# Designing a nanobody against serine acetyltransferase

The target is serine acetyltransferase from Pseudomonadota: MAPVLLYRFGSITSNFKIYPLGSLFSLLNRLLFGIEISRFCKIGPGLCIPHPMGVIIGANSIGSNCIIFQGVTIGSKEIDFPVIRKLRPTIGNNVVIGAGAKILGGIYIADDTTIGANAVVTRDILEGGFTYVGIPATRLENND

The starting nanobody, numbered sequentially along its chain: EVQLVESGGGLVQAGGSLRLSCVASGIDIEDDAMAWYRQPPGNERDWVATIYYESTGYADSVKGRFTVSRDNAKNTLYLQMNSLEPEDTATYYCWDGIARIWGQGTLVTVSS

Predicted structure:
Amino acid sequence: MAPVLLYRFGSITSNFKIYPLGSLFSLLNRLLFGIEISRFCKIGPGLCIPHPMGVIIGANSIGSNCIIFQGVTIGSKEIDFPVIRKLRPTIGNNVVIGAGAKILGGIYIADDTTIGANAVVTRDILEGGFTYVGIPATRLENND
Amino acid sequence: EVQLVESGGGLVQAGGSLRLSCVASGIDIEDDAMAWYRQPPGNERDWVATIYYESTGYADSVKGRFTVSRDNAKNTLYLQMNSLEPEDTATYYCWDGIARIWGQGTLVTVSS
């Protein structure tokens, strides 16, 4: 996808410490697609962003095969200039993040987690395979 | 090369205790989510416990009996298992959720 391509190009410029060019790629992503992806975020293969409008990705890393819907914010709760890894989220593989969800702070999201639309996640999710919803996000219990 | 090596498994009587260790090499585990899983004979691998910085989580079946911890200076993850039951018999695996690697496993057998 074009936004992910611009992100990967921006990551290359940051690896070579050409920060003004990396900022340009982030600006182009914002202007063309309405998305912001930190060039310092490590993103695994297979990331799908079906509707990139309003997505902000300021995680430390995102694993493989994740799906992020529109209006999702992933980032620190505090200003971290320069980037402070302990203040940013770390996201596992196969995570689905519903439209408008907020994932904030130095938290871990385990593999195979589903985060419901507009959920606000501010605490670690240490066991994968469950769905979290609401503000603040809580685990939907399997009552079946 | 990146490796996780578990140790400390063995045969123990019900009610007993064991401490498992997982030594990491080739990576630094301090900033990673580290987990223990177990695979009972003939069954699928089940989540046991996860530690991420100071945050810990446990499967319901082991809460209050097992404690996950780590020593970052030794690059080692631990699982203290108390009040062991025959149902705890399994091969226990160390997992790094960021590097996406498994250890080889260590067998724990709990006899009646």

Every structure and outcome here is computed rather than measured.

## CDR2 and the target's loops

The binder's S55, in CDR2, hydrogen-bonds to target D124. Would passing over S55N mean missing a better binder?

Prediction: No, modelled binding declines. Asparagine keeps the hydrogen bond and also rests against D124, so the contacts don't explain the loss. The starting design remains the running best.

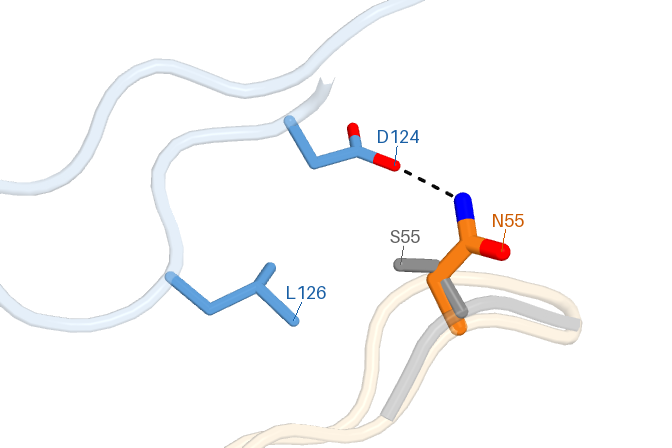
S55N beside target D124 and L126, with the old side chain in gray, the new one in orange and the target's residues in blue. Here and below, any dashes link polar atoms that lie close in one sampled model; a bond that most other predictions lack is treated as absent in the text.

Also in CDR2, Y52 hydrogen-bonds to target T90 and lies against target I107 and Y108. Would you keep the Y52K variant or drop it?

Prediction: Keep it; computed binding improves. Lysine forms a salt bridge with target D124, lies alongside it, and hydrogen-bonds to the backbone of target G106. The pose shifts too. Target K86 gains a salt bridge from binder D32 and a backbone hydrogen bond with binder D28, while binder T50 settles against target Y108. Binder T50 and S55 lose their hydrogen bonds to target L126 and D124, respectively, and binder R100 leaves target N93.

The new charge pairs probably outweigh those losses, with lysine's long, flexible chain bringing a positive charge within reach of the aspartate. Y52K joins the running best.

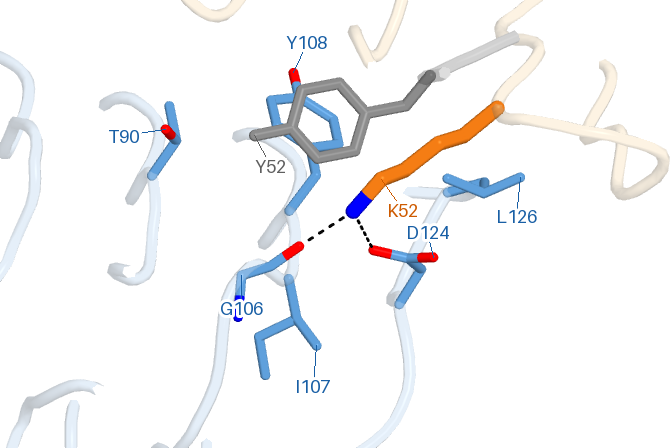
Y52K among target T90, G106, I107, Y108 and D124.

G57 in CDR2 only grazes target L126 and E127. In what direction, if any, would G57P move binding?

Prediction: Downward. Proline and binder K52 both gain contact with target L126, and binder I98 meets target T90. However, target E127 loses its backbone hydrogen bond with binder Y58 and its salt bridge with binder K63, and binder T50 comes off target Y108. Proline's rigid ring may disturb a close fit that glycine allows. G57 stays.

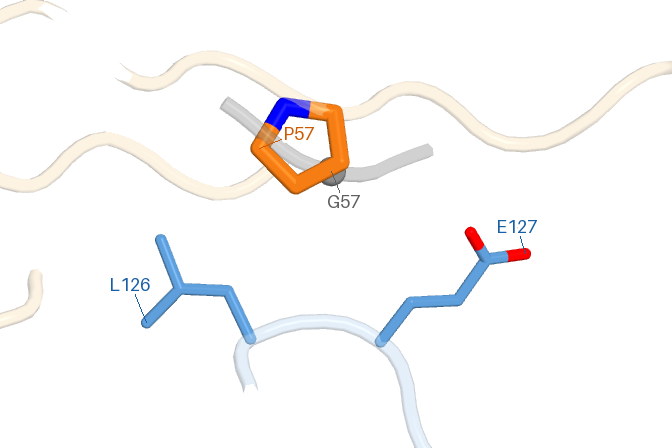
G57P next to target L126 and E127.

Binder K52 pairs with target D124 and bonds to the backbone of target G106. Does K52N raise, lower or preserve binding?

Prediction: It lowers expected binding sharply, and no reliable pose emerges. Asparagine is neutral and shorter, so it plausibly offers neither lysine's salt bridge nor the broad surface of the original tyrosine. K52 stays.

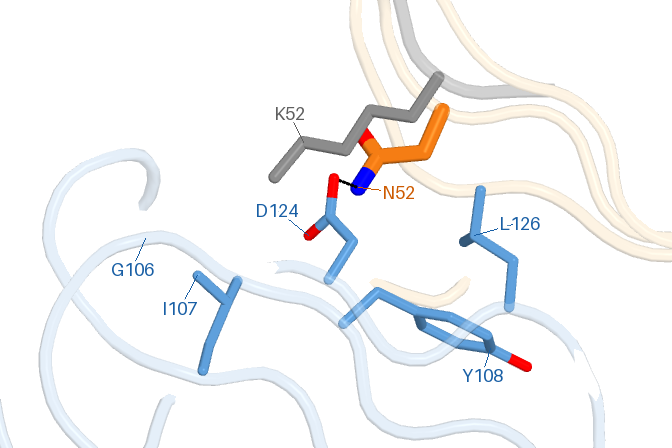
K52N with target G106, I107, Y108 and D124.

Back at binder G57, on the fringe of target L126 and E127, is there any binding benefit from G57F?

Prediction: None; it is a major predicted liability. The variant cannot be placed on the target with confidence. There may be no room for an aromatic ring here, and the running best is unchanged.

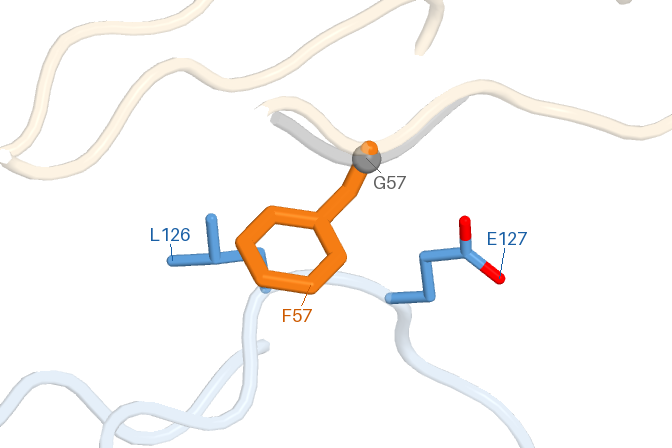
G57F laid onto the earlier design's pose, near target L126 and E127.

## CDR3 and CDR2, on either side of target T90

R100 in CDR3 touches and hydrogen-bonds to target S61, and also bonds to the backbone of target I91. Were the binder to carry R100G, how would it fare against the running best?

Prediction: Likely better. Glycine makes no lasting contact with the target, but binder D31 gains a salt bridge to target K86. Removing a bulky, positive side chain may let the binder's loops settle more comfortably by that lysine, which would be worth more than arginine's hydrogen bonds. The running best now carries Y52K+R100G.

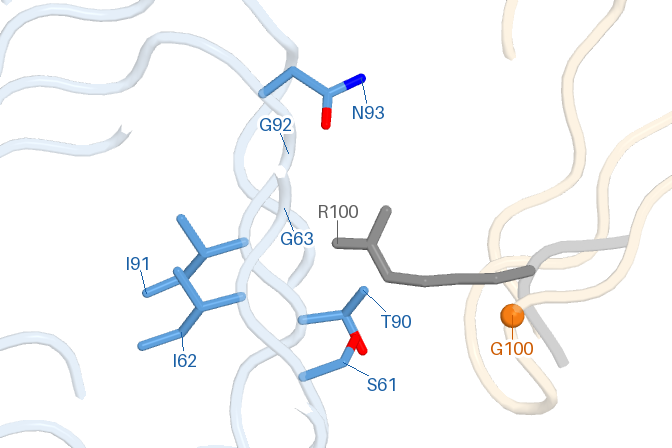
R100G near target S61, T90, I91 and N93.

In this new background, binder K52 still engages target G106 and D124. Suppose I skip K52Y, which restores the original residue. Would I miss a better binder?

Prediction: No, modelled binding falls. The pose shifts and tyrosine regains target T90, I107 and Y108. Binder T50 and S55 recover their hydrogen bonds, and binder Y53 leans on target K86. But binder D31 and D32 lose their salt bridges to K86, and framework Y37 loses a hydrogen bond to target D111. Position 52 seems to steer how the whole nanobody sits. Lysine stays.

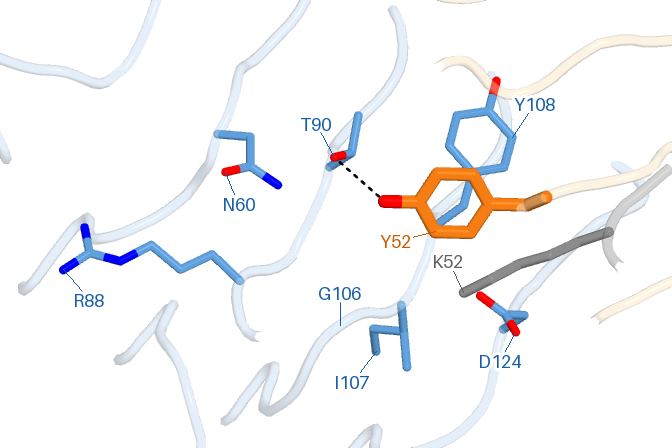
K52Y among target T90, G106, I107, Y108 and D124.

I98 in CDR3 rests against target K86 and makes a backbone hydrogen bond with target N60. Is I98D one to keep or to drop?

Prediction: Drop it; computed binding suffers badly. The backbone bond survives, but the contact with K86 disappears and no salt bridge replaces it. Much of a lysine side chain is hydrocarbon, which may be why a nonpolar neighbor suits it here.

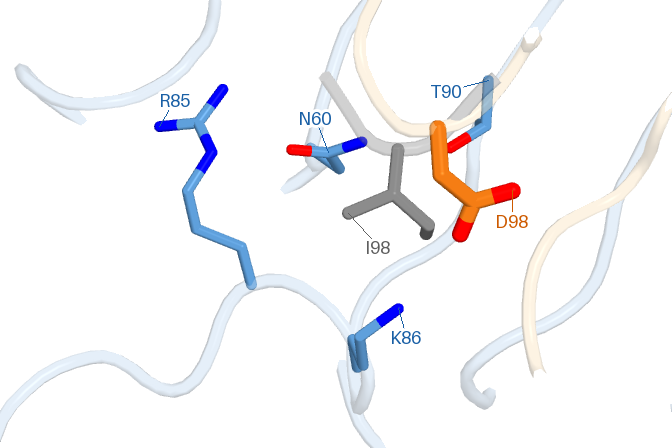
I98D with target N60, R85, K86 and T90.

Next door, binder G97 lightly brushes target N60, S61 and T90. Which way, if at all, would G97L move binding?

Prediction: Steeply downward, with no dependable pose to inspect. Leucine may crowd the interface, or CDR3 may need a backbone shape that glycine adopts more easily. G97 stays.

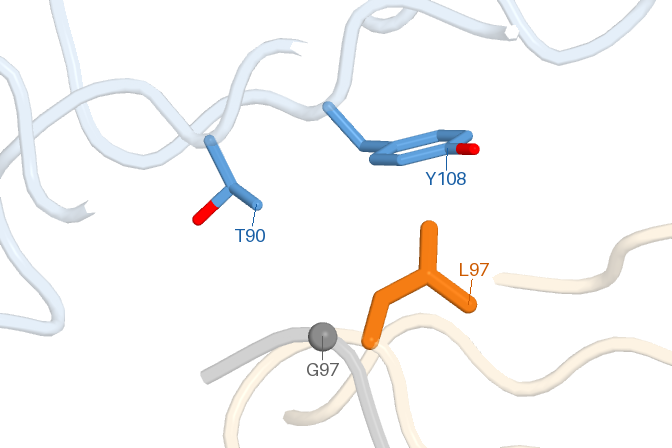
G97L beside target T90 and Y108.

Return to binder I98, with its contacts to target N60 and K86. Does I98T strengthen, weaken or preserve binding?

Prediction: It greatly weakens modelled binding. Threonine touches target R85 but holds neither original contact. It is branched like isoleucine, yet smaller and more polar. Together with I98D, this suggests that the position needs hydrophobic bulk, and isoleucine stays.

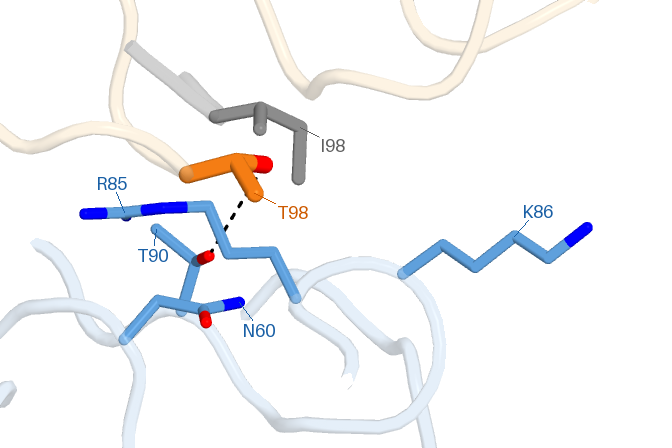
I98T with target N60, R85, K86 and T90.

## CDR1 and CDR2, from target K86 to E127

D31 in CDR1 forms a salt bridge with target K86. Is anything gained from D31P?

Prediction: No, and the expected cost is large. Proline sits against K86, and binder I98 picks up target R85, but the salt bridge is gone. Simple contact appears to be a poor replacement for charge pairing. D31 stays.

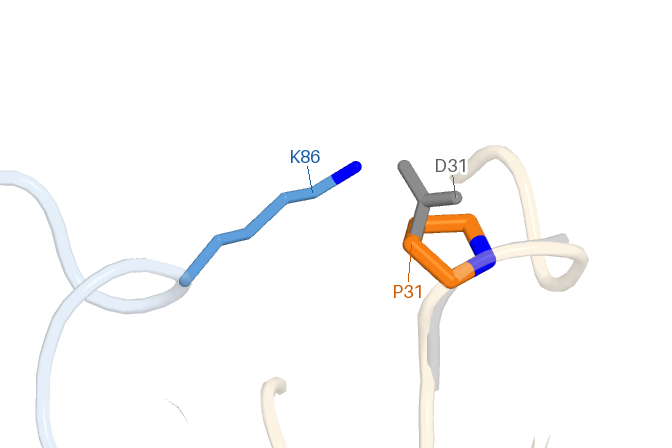
D31P beside target K86.

Binder K52 reaches target D124 and the backbone of target G106. How would a K52F variant compare with the running best?

Prediction: Likely worse. Phenylalanine lies against target I107 and Y108, and the pose shifts. The wider trade matches K52Y: binder T50, Y53 and S55 gain contacts, while binder D31, D32 and Y37 lose theirs. Since phenylalanine lacks tyrosine's hydroxyl, the shared cause is probably the exchange of a positive charge for a ring. K52 stays.

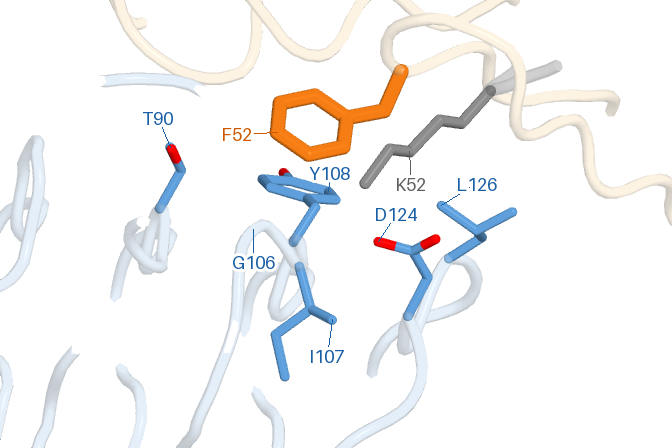
K52F among target G106, I107, Y108 and D124.

D31N turns the binder's acidic partner for target K86 into an amide. Would leaving it off the panel mean missing a better binder?

Prediction: No, computed binding drops a long way. Asparagine has no stable target contact, and binder T50 loses touch with target L126. Because asparagine is nearly the same size as aspartate, this points to the negative charge as what matters. D31 stays.

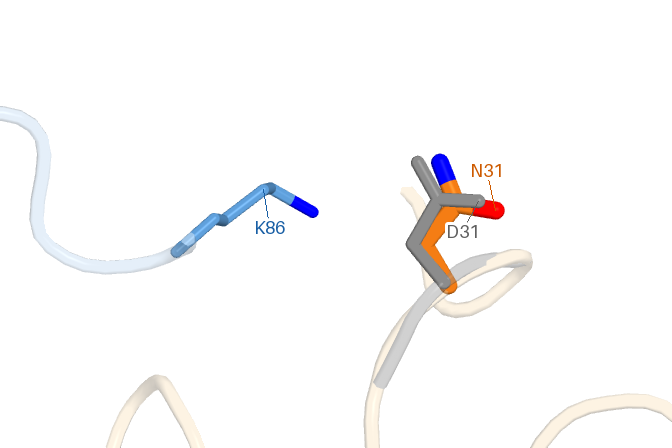
D31N beside target K86.

A33 in CDR1 sits against target Y108. Would you keep A33G or discard it?

Prediction: Discard it; modelled binding is far poorer. Glycine makes a backbone hydrogen bond with Y108, and binder Y37, K52 and W95 gain contact with target D111, Y108 and T90, respectively. Binder T50, however, slips off Y108. Alanine's methyl group may fill a small space beside the ring, or glycine may make the loop too floppy. A33 stays.

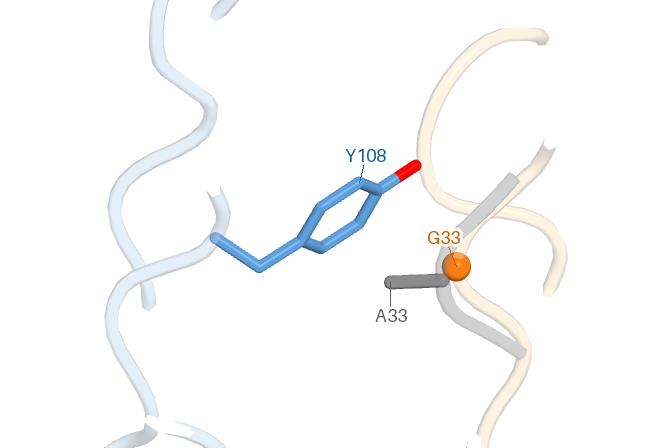
A33G next to target Y108.

Consider binder D31 again, paired with target K86. In what direction, if any, would D31Y take binding?

Prediction: Far downward. Tyrosine hardly reaches K86. Binder Y37 gains contact with target D111, and binder W95 and G97 with target T90, but binder T50 leaves target L126 and binder I98 loses its bond to target N60. As with proline and asparagine, the missing charge is the likely cause. Aspartate stays.

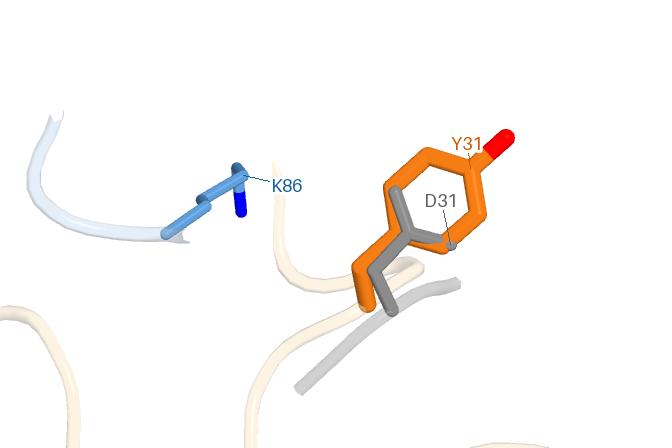
D31Y beside target K86.

D28 in CDR1 now makes only glancing contact with target K86. Does D28S bring any binding benefit?

Prediction: None; it is a predicted liability. Serine skims K86 just as lightly, so the contacts offer no explanation, although weaker long-range attraction to the lysine is possible. D28 stays.

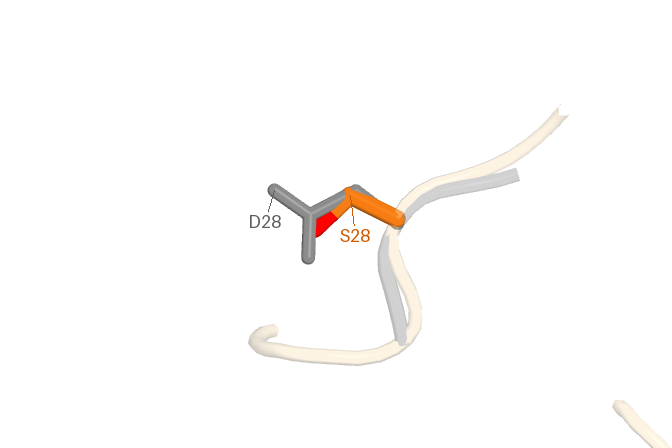
D28S, with no target residue close enough to be drawn.

In CDR2, G57 sits at the edge of target L126 and E127. Were the binder to carry G57H, how would it fare relative to the running best?

Prediction: Likely far worse, with no trustworthy pose. Histidine, phenylalanine and proline differ in chemistry but all fall short, suggesting that glycine's small size or backbone freedom is what counts. G57 stays.

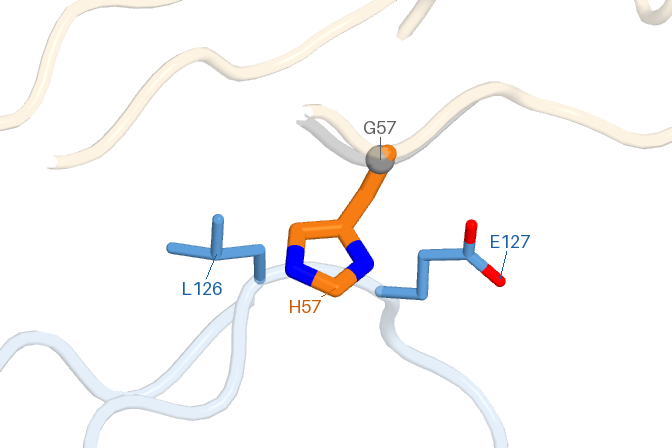
G57H laid onto the earlier design's pose, near target L126 and E127.

## The whole interface

The best design overall is Y52K+R100G. It is predicted to bind far better than the starting nanobody, with moderate confidence in the modelled interface.

Its sequence: EVQLVESGGGLVQAGGSLRLSCVASGIDIEDDAMAWYRQPPGNERDWVATIKYESTGYADSVKGRFTVSRDNAKNTLYLQMNSLEPEDTATYYCWDGIAGIWGQGTLVTVSS

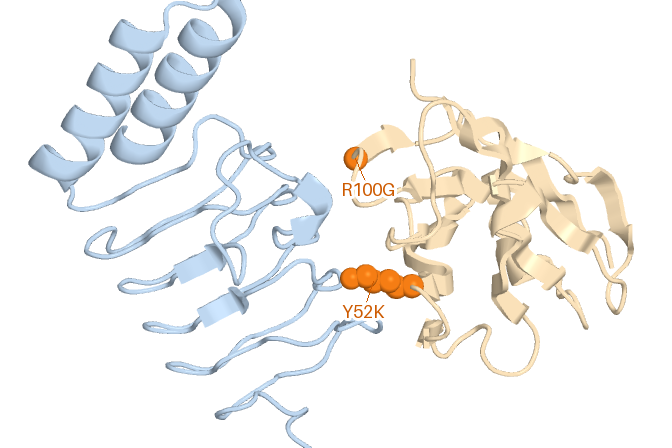
The final complex, with the target in pale blue, the binder in pale orange and the Y52K+R100G substitutions as orange spheres.

The predictions favor a binder that complements the target's charges. Target D124 is best served by a long, positive side chain at binder position 52, and target K86 by acidic residues at 31 and 32, with hydrophobic I98 alongside. Target Y108 is cradled by binder A33, T50 and W95. Binder W47, Y58 and K63 hold target E127, and binder Y37 bonds to target D111. Of these positions, only 31, 33, 52 and 98 are tested by substitution; the others rest on modelled contacts alone.

Around that core, the predictions favor glycine at binder positions 57 and 97, glycine over arginine at 100, and keeping D28 and S55. They argue against neutralizing 31, putting an aromatic or short neutral residue at 52, making 98 smaller and polar, trimming A33, or adding bulk at 57 or 97.